Comparing nanobody variants against ribosomal protein uL24

The target was uL24, a protein of the large subunit of the bacterial ribosome. Its site consisted mostly of strands rich in charged and polar residues, together with neighbouring loops.

Target sequence: MELRTGDEVKVIRGKDAGKQSRVAHVFPGKGKIIVEGVATAKRHTKPRGQTMQGGIIDKDMPIDASNVMIVCPACGPTRIGHKFDADRHKRRVCSKCGGDL

Starting nanobody (VHH) sequence: EVQLVESGGGVVQPGGSLRLSCAASGFTMSDYIMSWVRQAPGKGPEWVSRIGNYGLYTYYADSVKGRFTISRDNSKNTLYLQMNSLRPEDTALYYCARWDHELEEYDSSSQGTLVTVSS

This is the structural model for those sequences.
């Protein structure tokens, strides 16, 4: 999974296509992400101890990582490229301008 | 050690305002959805408001929409609840809680601060 929590992304597929937000959580082994405010659905919850009664809550549902593109500050939606720094650590860069992601 | 410590409660007249704060330590708040929950005397907990990891989206119970505003400052690891136009039925113990995306549950909460709305 190349996406990380905090990445700014634009949704490119589905009912939320066009929305721009940030990655809230990543499920690396499943290729799924949660994007804040995207794929929000109402879900029934069970009662949970002292913190919440059971009921219906709004929940941002996991989506396929392929449904979004990372947003470069200079270029907008872009693909992730890579460069090596002086210590040979791989870093993510915008494939259009080479800027850090 | 994960800690959530809230403040800002007190006694206020109907129509008044209060601002609650919830300071987090032992974890990075931007990794979590945060919520305010309240518990009125003799009642079970009631969800009040929720704010996404980065504060881009907020959600409110119908009973508080238009009167309460949730916000967060991730650089200060702090959650806020601005409560305006307070009513006697808003009287409750208010506490903050964090949501774990993997567990799909609230896994930590503060002890609570009392808000009393009466003349």
């Amino acid at each position: 999974m190349e996406l990380r929590t905090g990445d700014e992304v634009k949704v490119i597929r589905g009912k939320d296509a066009g929305k721009q937000s940030r990655v809230a959580h990543v499920f690396p082994g499943k290729g799924k992400i949660i994007v804040e405010g995207v794929a929000t659905a109402k879900r029934h919850t069970k009662p949970r101890g002292q913190t919440m009664q059971g009921g219906i809550i709004d929940k941002d549902m996991p989506i396929d990582a392929s449904n979004v593109m990372i947003v470069c500050p200079a270029c907008g939606p872009t693909r992730i490229g890579h460069k090596f720094d002086a210590d040979r650590h791989k870093r993510r860069v915008c494939s259009k301008c080479g800027g850090d992601l | 050690e994960v800690q959530l410590v809230e403040s800002g409660g007190g006694v206020v007249q109907p129509g008044g305002s209060l601002r609650l704060s919830c300071a987090a330590s032992g974890f990075t708040m931007s990794d979590y959805i945060m919520s305010w929950v309240r518990q009125a005397p003799g009642k079970g907990p009631e969800w009040v408001s929720r704010i996404g990891n980065y504060g881009l989206y907020t959600y409110y119970a119908d009973s508080v929409k238009g009167r309460f505003t949730i916000s967060r400052d991730n650089s200060k690891n702090t959650l806020y609840l601005q409560m305006n136009s307070l009513r006697p039925e808003d009287t409750a113990l208010y506490y903050c809680a964090r949501w774990d995306h993997e567990l799909e549950e609230y896994d930590s909460s503060s002890q609570g601060t009392l808000v009393t709305v009466s003349s």

All structures and outcomes here were computed rather than measured, and may not reflect real binding. Residues are numbered sequentially along each chain, not by an antibody scheme. Each round mutated the best design so far, called the incumbent, and was judged against it.

Round 1 tested G55R/H101S. Binder G55 made a backbone hydrogen bond to target E36, and binder H101 rested on target H25 and I34. In our computational screen, the pair was predicted to weaken binding greatly. The variant could not be placed reliably on the target, and the effects of the two mutations could not be separated.

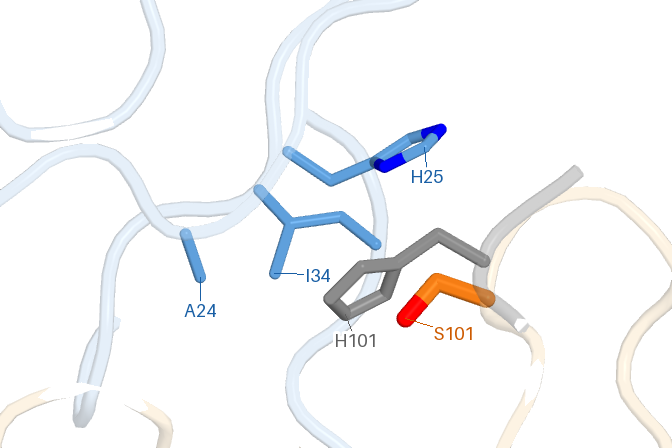
H101S is shown with the old side chain in gray, the new one in orange, and target A24, H25 and I34 in blue. Dashes in these pictures mark polar contacts in a single prediction; the text goes by what most predictions agree on, which may be fewer bonds.

Round 2 changed the binder by Y57H, where tyrosine lay against target E36 and G37 and bonded to E36 through its backbone. What followed for predicted binding was no net effect, so the incumbent stayed. Histidine kept these contacts, suggesting that they did not require tyrosine.

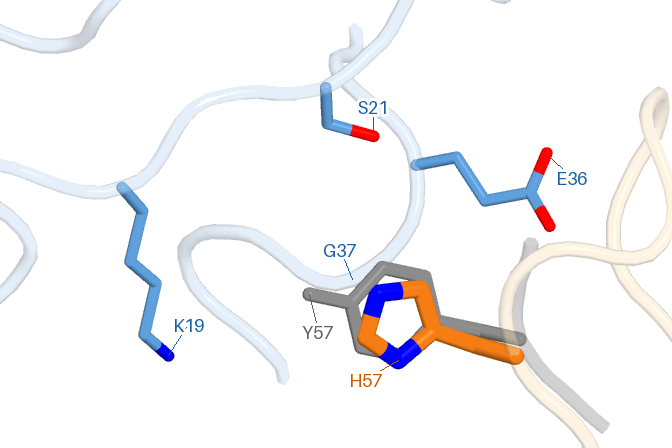
Y57H is shown with target K19, S21, E36 and G37.

Round 3 tried L56Y/Y106Q. Binder L56 touched target R22 and E36, with a backbone bond to the latter, while binder Y106 touched target M52. The variant's predicted affinity came out behind the incumbent's. Those contacts survived, and Y56 added a hydrogen bond to target E8 and packing on S21, but binder Y54 lost its bond to the target V23 backbone. The larger ring may have disturbed its neighbour, although either mutation could have been responsible.

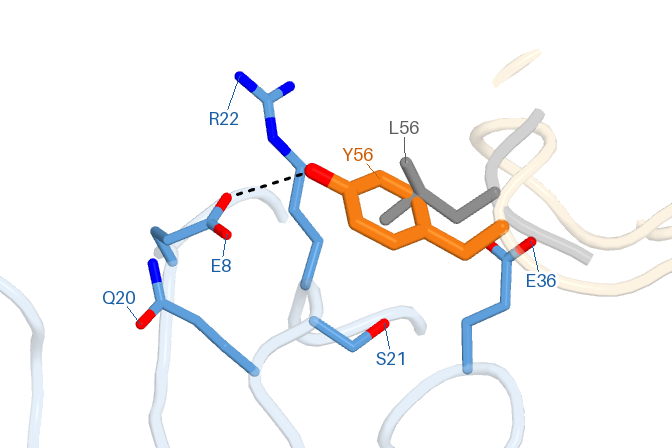
L56Y is shown with target E8, S21, R22 and E36.

Round 4 made H101I, replacing the histidine that lay on target H25 and I34. The mutation was predicted to leave binding about unchanged and was not kept. Isoleucine touched only H25, and binder Y54 again lost its bond to target V23, so these particular losses appeared tolerable.

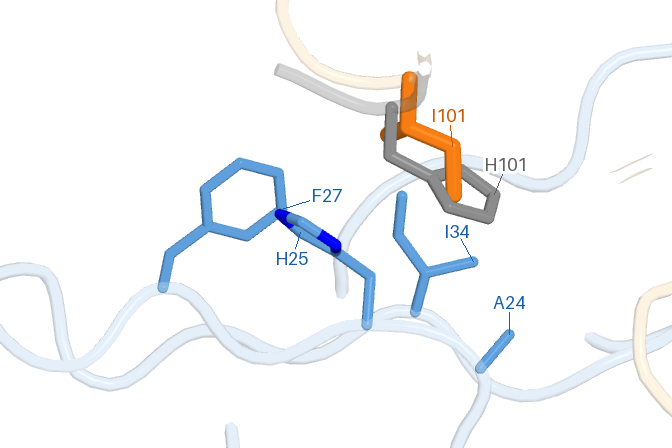
H101I is shown with target H25, F27 and I34.

Round 5 introduced G55H at the glycine whose backbone bonded to target E36. The predicted consequence was severe impairment of binding, with no dependable model of the complex. Glycine permits backbone angles that other residues resist, and this binder loop may have needed them.

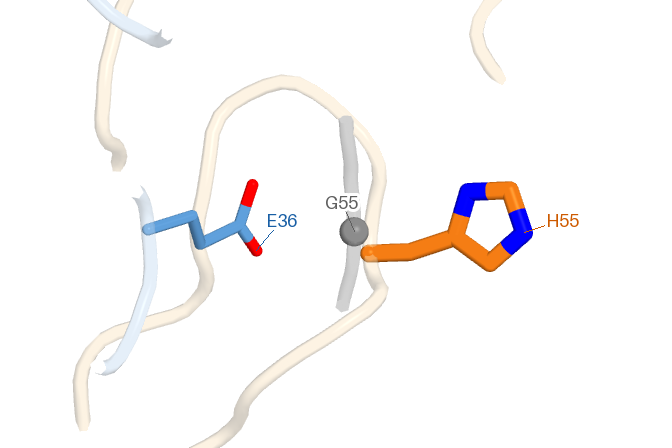
G55H is shown beside target E36.

Round 6 tested G52K, at a binder glycine that only grazed target E36. In computed affinity, the variant fell behind the incumbent. Its placement on the target was uncertain, leaving no contacts to explain the loss.

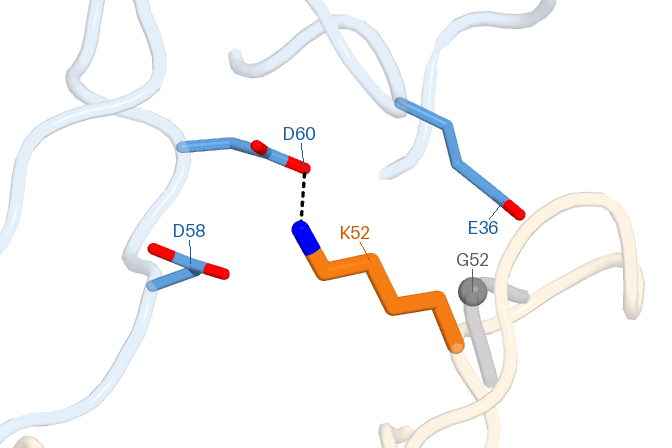
G52K is shown with target E36, D58 and D60.

Round 7 made Y54N. The tyrosine hydrogen-bonded to the backbone of target G6 and V23, lay against G6 and R22, and bonded to E36 through its own backbone. The screen predicted much weaker binding and gave no trustworthy arrangement. Asparagine can form hydrogen bonds, but it probably lacked the ring's reach and packing surface.

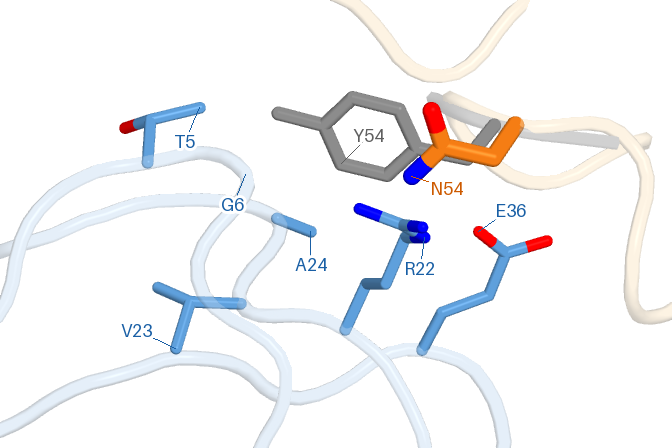
Y54N is shown with target G6, R22, V23 and E36.

Round 8 combined Y54L/E102Y, replacing that same tyrosine by target G6, R22 and V23, and a glutamate that bonded to target H25 and touched H25 and F27. What followed was a large predicted impairment, without a well-defined complex. Leucine's side chain cannot hydrogen-bond, which fitted a need for tyrosine at binder position 54, though E102Y may also have contributed.

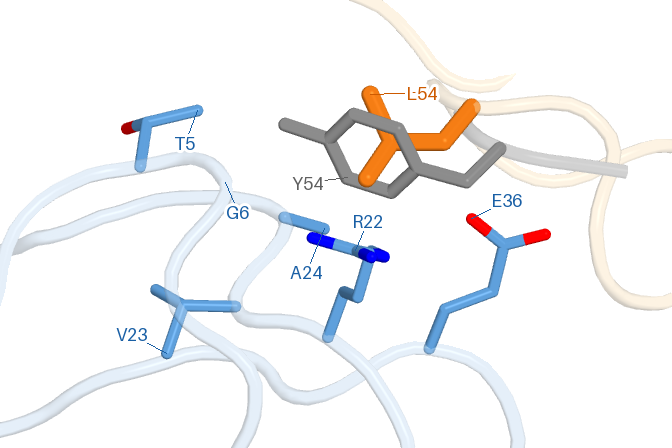
Y54L is shown with target G6, R22, V23 and E36.

Round 9 tried G55N, again at the glycine bonded to target E36. Predicted affinity came out behind the incumbent's, and the binding geometry was unresolved. Asparagine adopts glycine-like backbone angles more readily than most residues, perhaps explaining why it cost less than histidine.

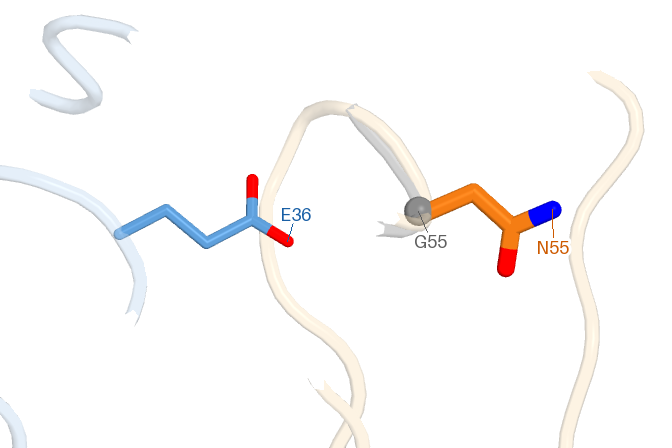
G55N is shown beside target E36.

Round 10 introduced Y57R at the tyrosine lying on target E36 and G37. Binding was predicted to stay about the same, and the starting design remained the incumbent. Arginine preserved the packing and the backbone bond to E36, again suggesting a tolerant position. Elsewhere, binder Y59 lost its packing on target T40 and its bond to D60, while gains included a backbone bond from binder Y106 to target R48.

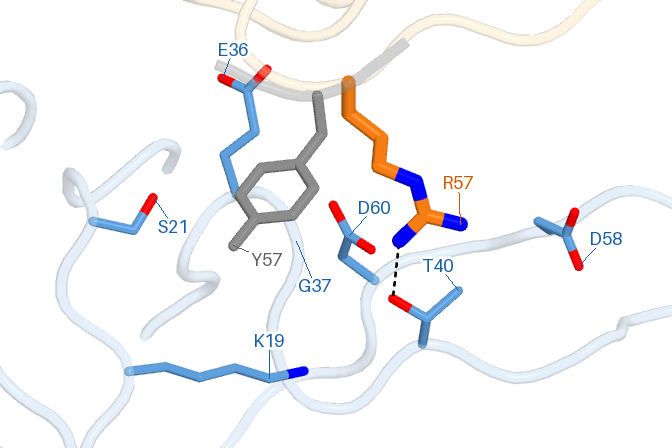
Y57R is shown with target E36, G37, T40 and D60.

Round 11 changed the binder by G52M, at the glycine that scarcely reached target E36. The predicted result was enhanced binding, and this variant became the incumbent. Methionine settled against target E36 and D60, and binder Y54 gained packing on E36, although binder R50, Y54 and Y57 lost hydrogen bonds. A flexible, uncharged chain may have filled spare room here, whereas the similarly long lysine would have paid a price for burying its charge.

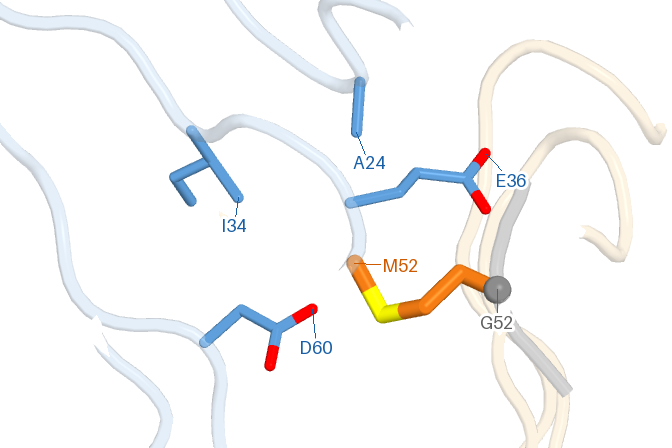
G52M is shown with target I34, E36 and D60.

Round 12 tested Y59T on that new background. The tyrosine hydrogen-bonded to target T40 and D60 and packed against both and D58. The variant's modelled affinity trailed the incumbent's. Threonine retained only the D58 contact and was probably too short to span the patch. Binder R50 regained its bond to the target D58 backbone, apparently without making up the difference.

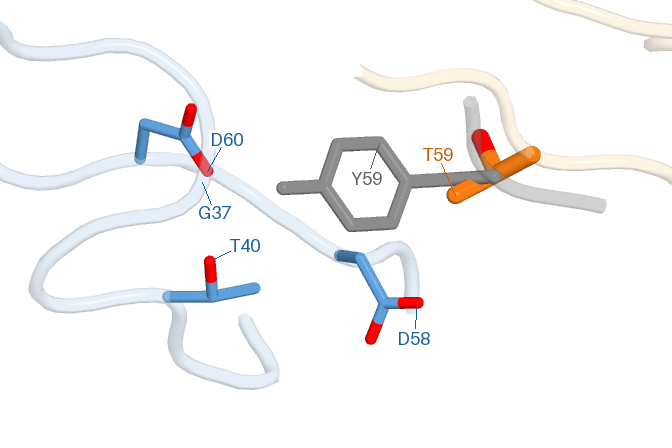
Y59T is shown with target T40, D58 and D60.

Round 13 made Y59H at the same tyrosine spanning target T40, D58 and D60. It was predicted to weaken binding sharply, and no reliable complex emerged. A shorter ring may have failed to replace the tyrosine hydroxyl, but the contacts did not explain why histidine fared worse than threonine.

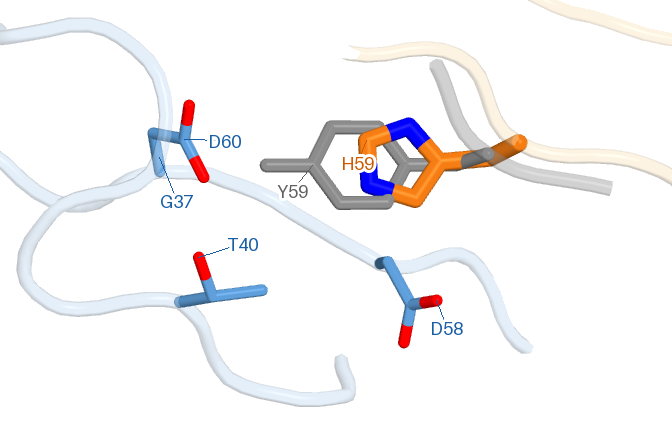
Y59H is shown with target T40, D58 and D60.

Round 14 introduced H101Y at the histidine resting on target H25 and I34. What followed was a predicted gain in binding, and H101Y joined G52M in the incumbent. Tyrosine touched the same residues, so its broader ring may simply have covered them better than histidine or isoleucine could.

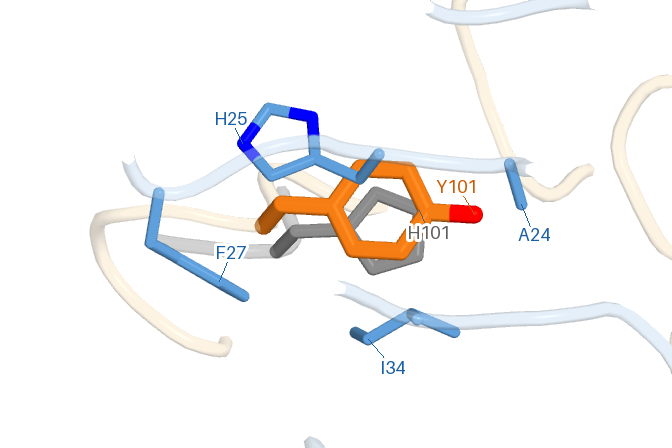
H101Y is shown with target A24, H25, F27 and I34.

Round 15 paired Y101G/Y106D, replacing the rings that lay on target H25 and I34 and on target M52, respectively. Computed affinity came out far behind the incumbent's, and the binder had no well-supported position. Lost aromatic packing was a plausible cause, but neither mutation was tested alone.

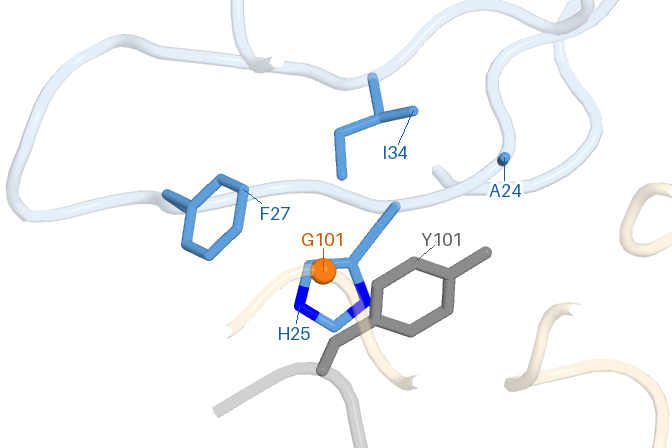
Y101G is shown with target H25, F27 and I34.

Round 16 tested I33E/M52G. Binder I33 had no consistent target contact, while binder M52 lay against target E36 and D60. The pair was predicted to strengthen binding and was kept. E33 formed a salt bridge with target K59, despite sitting near the like charge of D60, and the restored glycine gave up the methionine's packing. Binder Q39 gained a hydrogen bond to target Q50, binder P45 gained packing on target P47 and Q50, and binder Y59 lost packing on target T40 and D58. The salt bridge may have helped, but the gain could be assigned only to the pair.

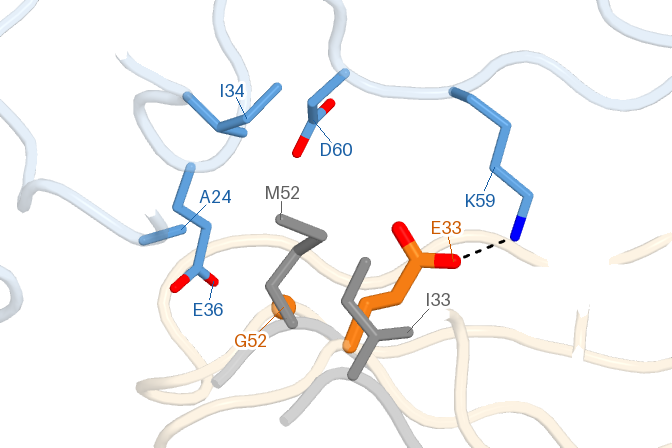
I33E/M52G is shown with target E36, K59 and D60.

The best design overall came from round 16 and differed from the start by I33E/H101Y, since binder position 52 had returned to glycine. It was predicted to bind far better than the start, with a confidently modelled interface.

Final sequence: EVQLVESGGGVVQPGGSLRLSCAASGFTMSDYEMSWVRQAPGKGPEWVSRIGNYGLYTYYADSVKGRFTISRDNSKNTLYLQMNSLRPEDTALYYCARWDYELEEYDSSSQGTLVTVSS

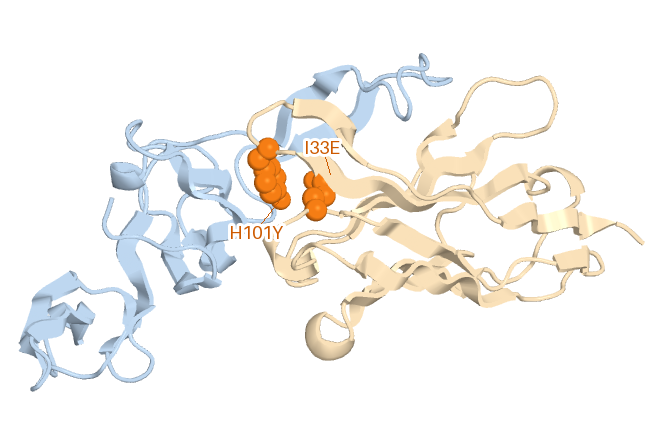
The whole final complex is shown with the target in pale blue, the binder in pale orange, and the I33E/H101Y side chains as orange spheres.

Taken together, the predictions favored a binder whose residues 53 to 57 held target E36 through backbone hydrogen bonds. Within that loop they favored tyrosine at 54, reaching the target backbone, and glycine at 55, while 57 accepted tyrosine, histidine or arginine. They preferred tyrosine at binder 101, over target H25 and I34. At binder 52, methionine beat glycine when 33 was isoleucine, but glycine combined with a glutamate at 33, facing target K59, did better still. Binder P45, W47 and Y106 supplied further packing around target P47 and M52 in the final model.

The predictions argued against replacing binder Y54 or G55, placing lysine at 52, or removing the rings at 101 and 106 together. They also disfavored shortening binder Y59 when 52 was methionine, although that tyrosine was not among the final contacts.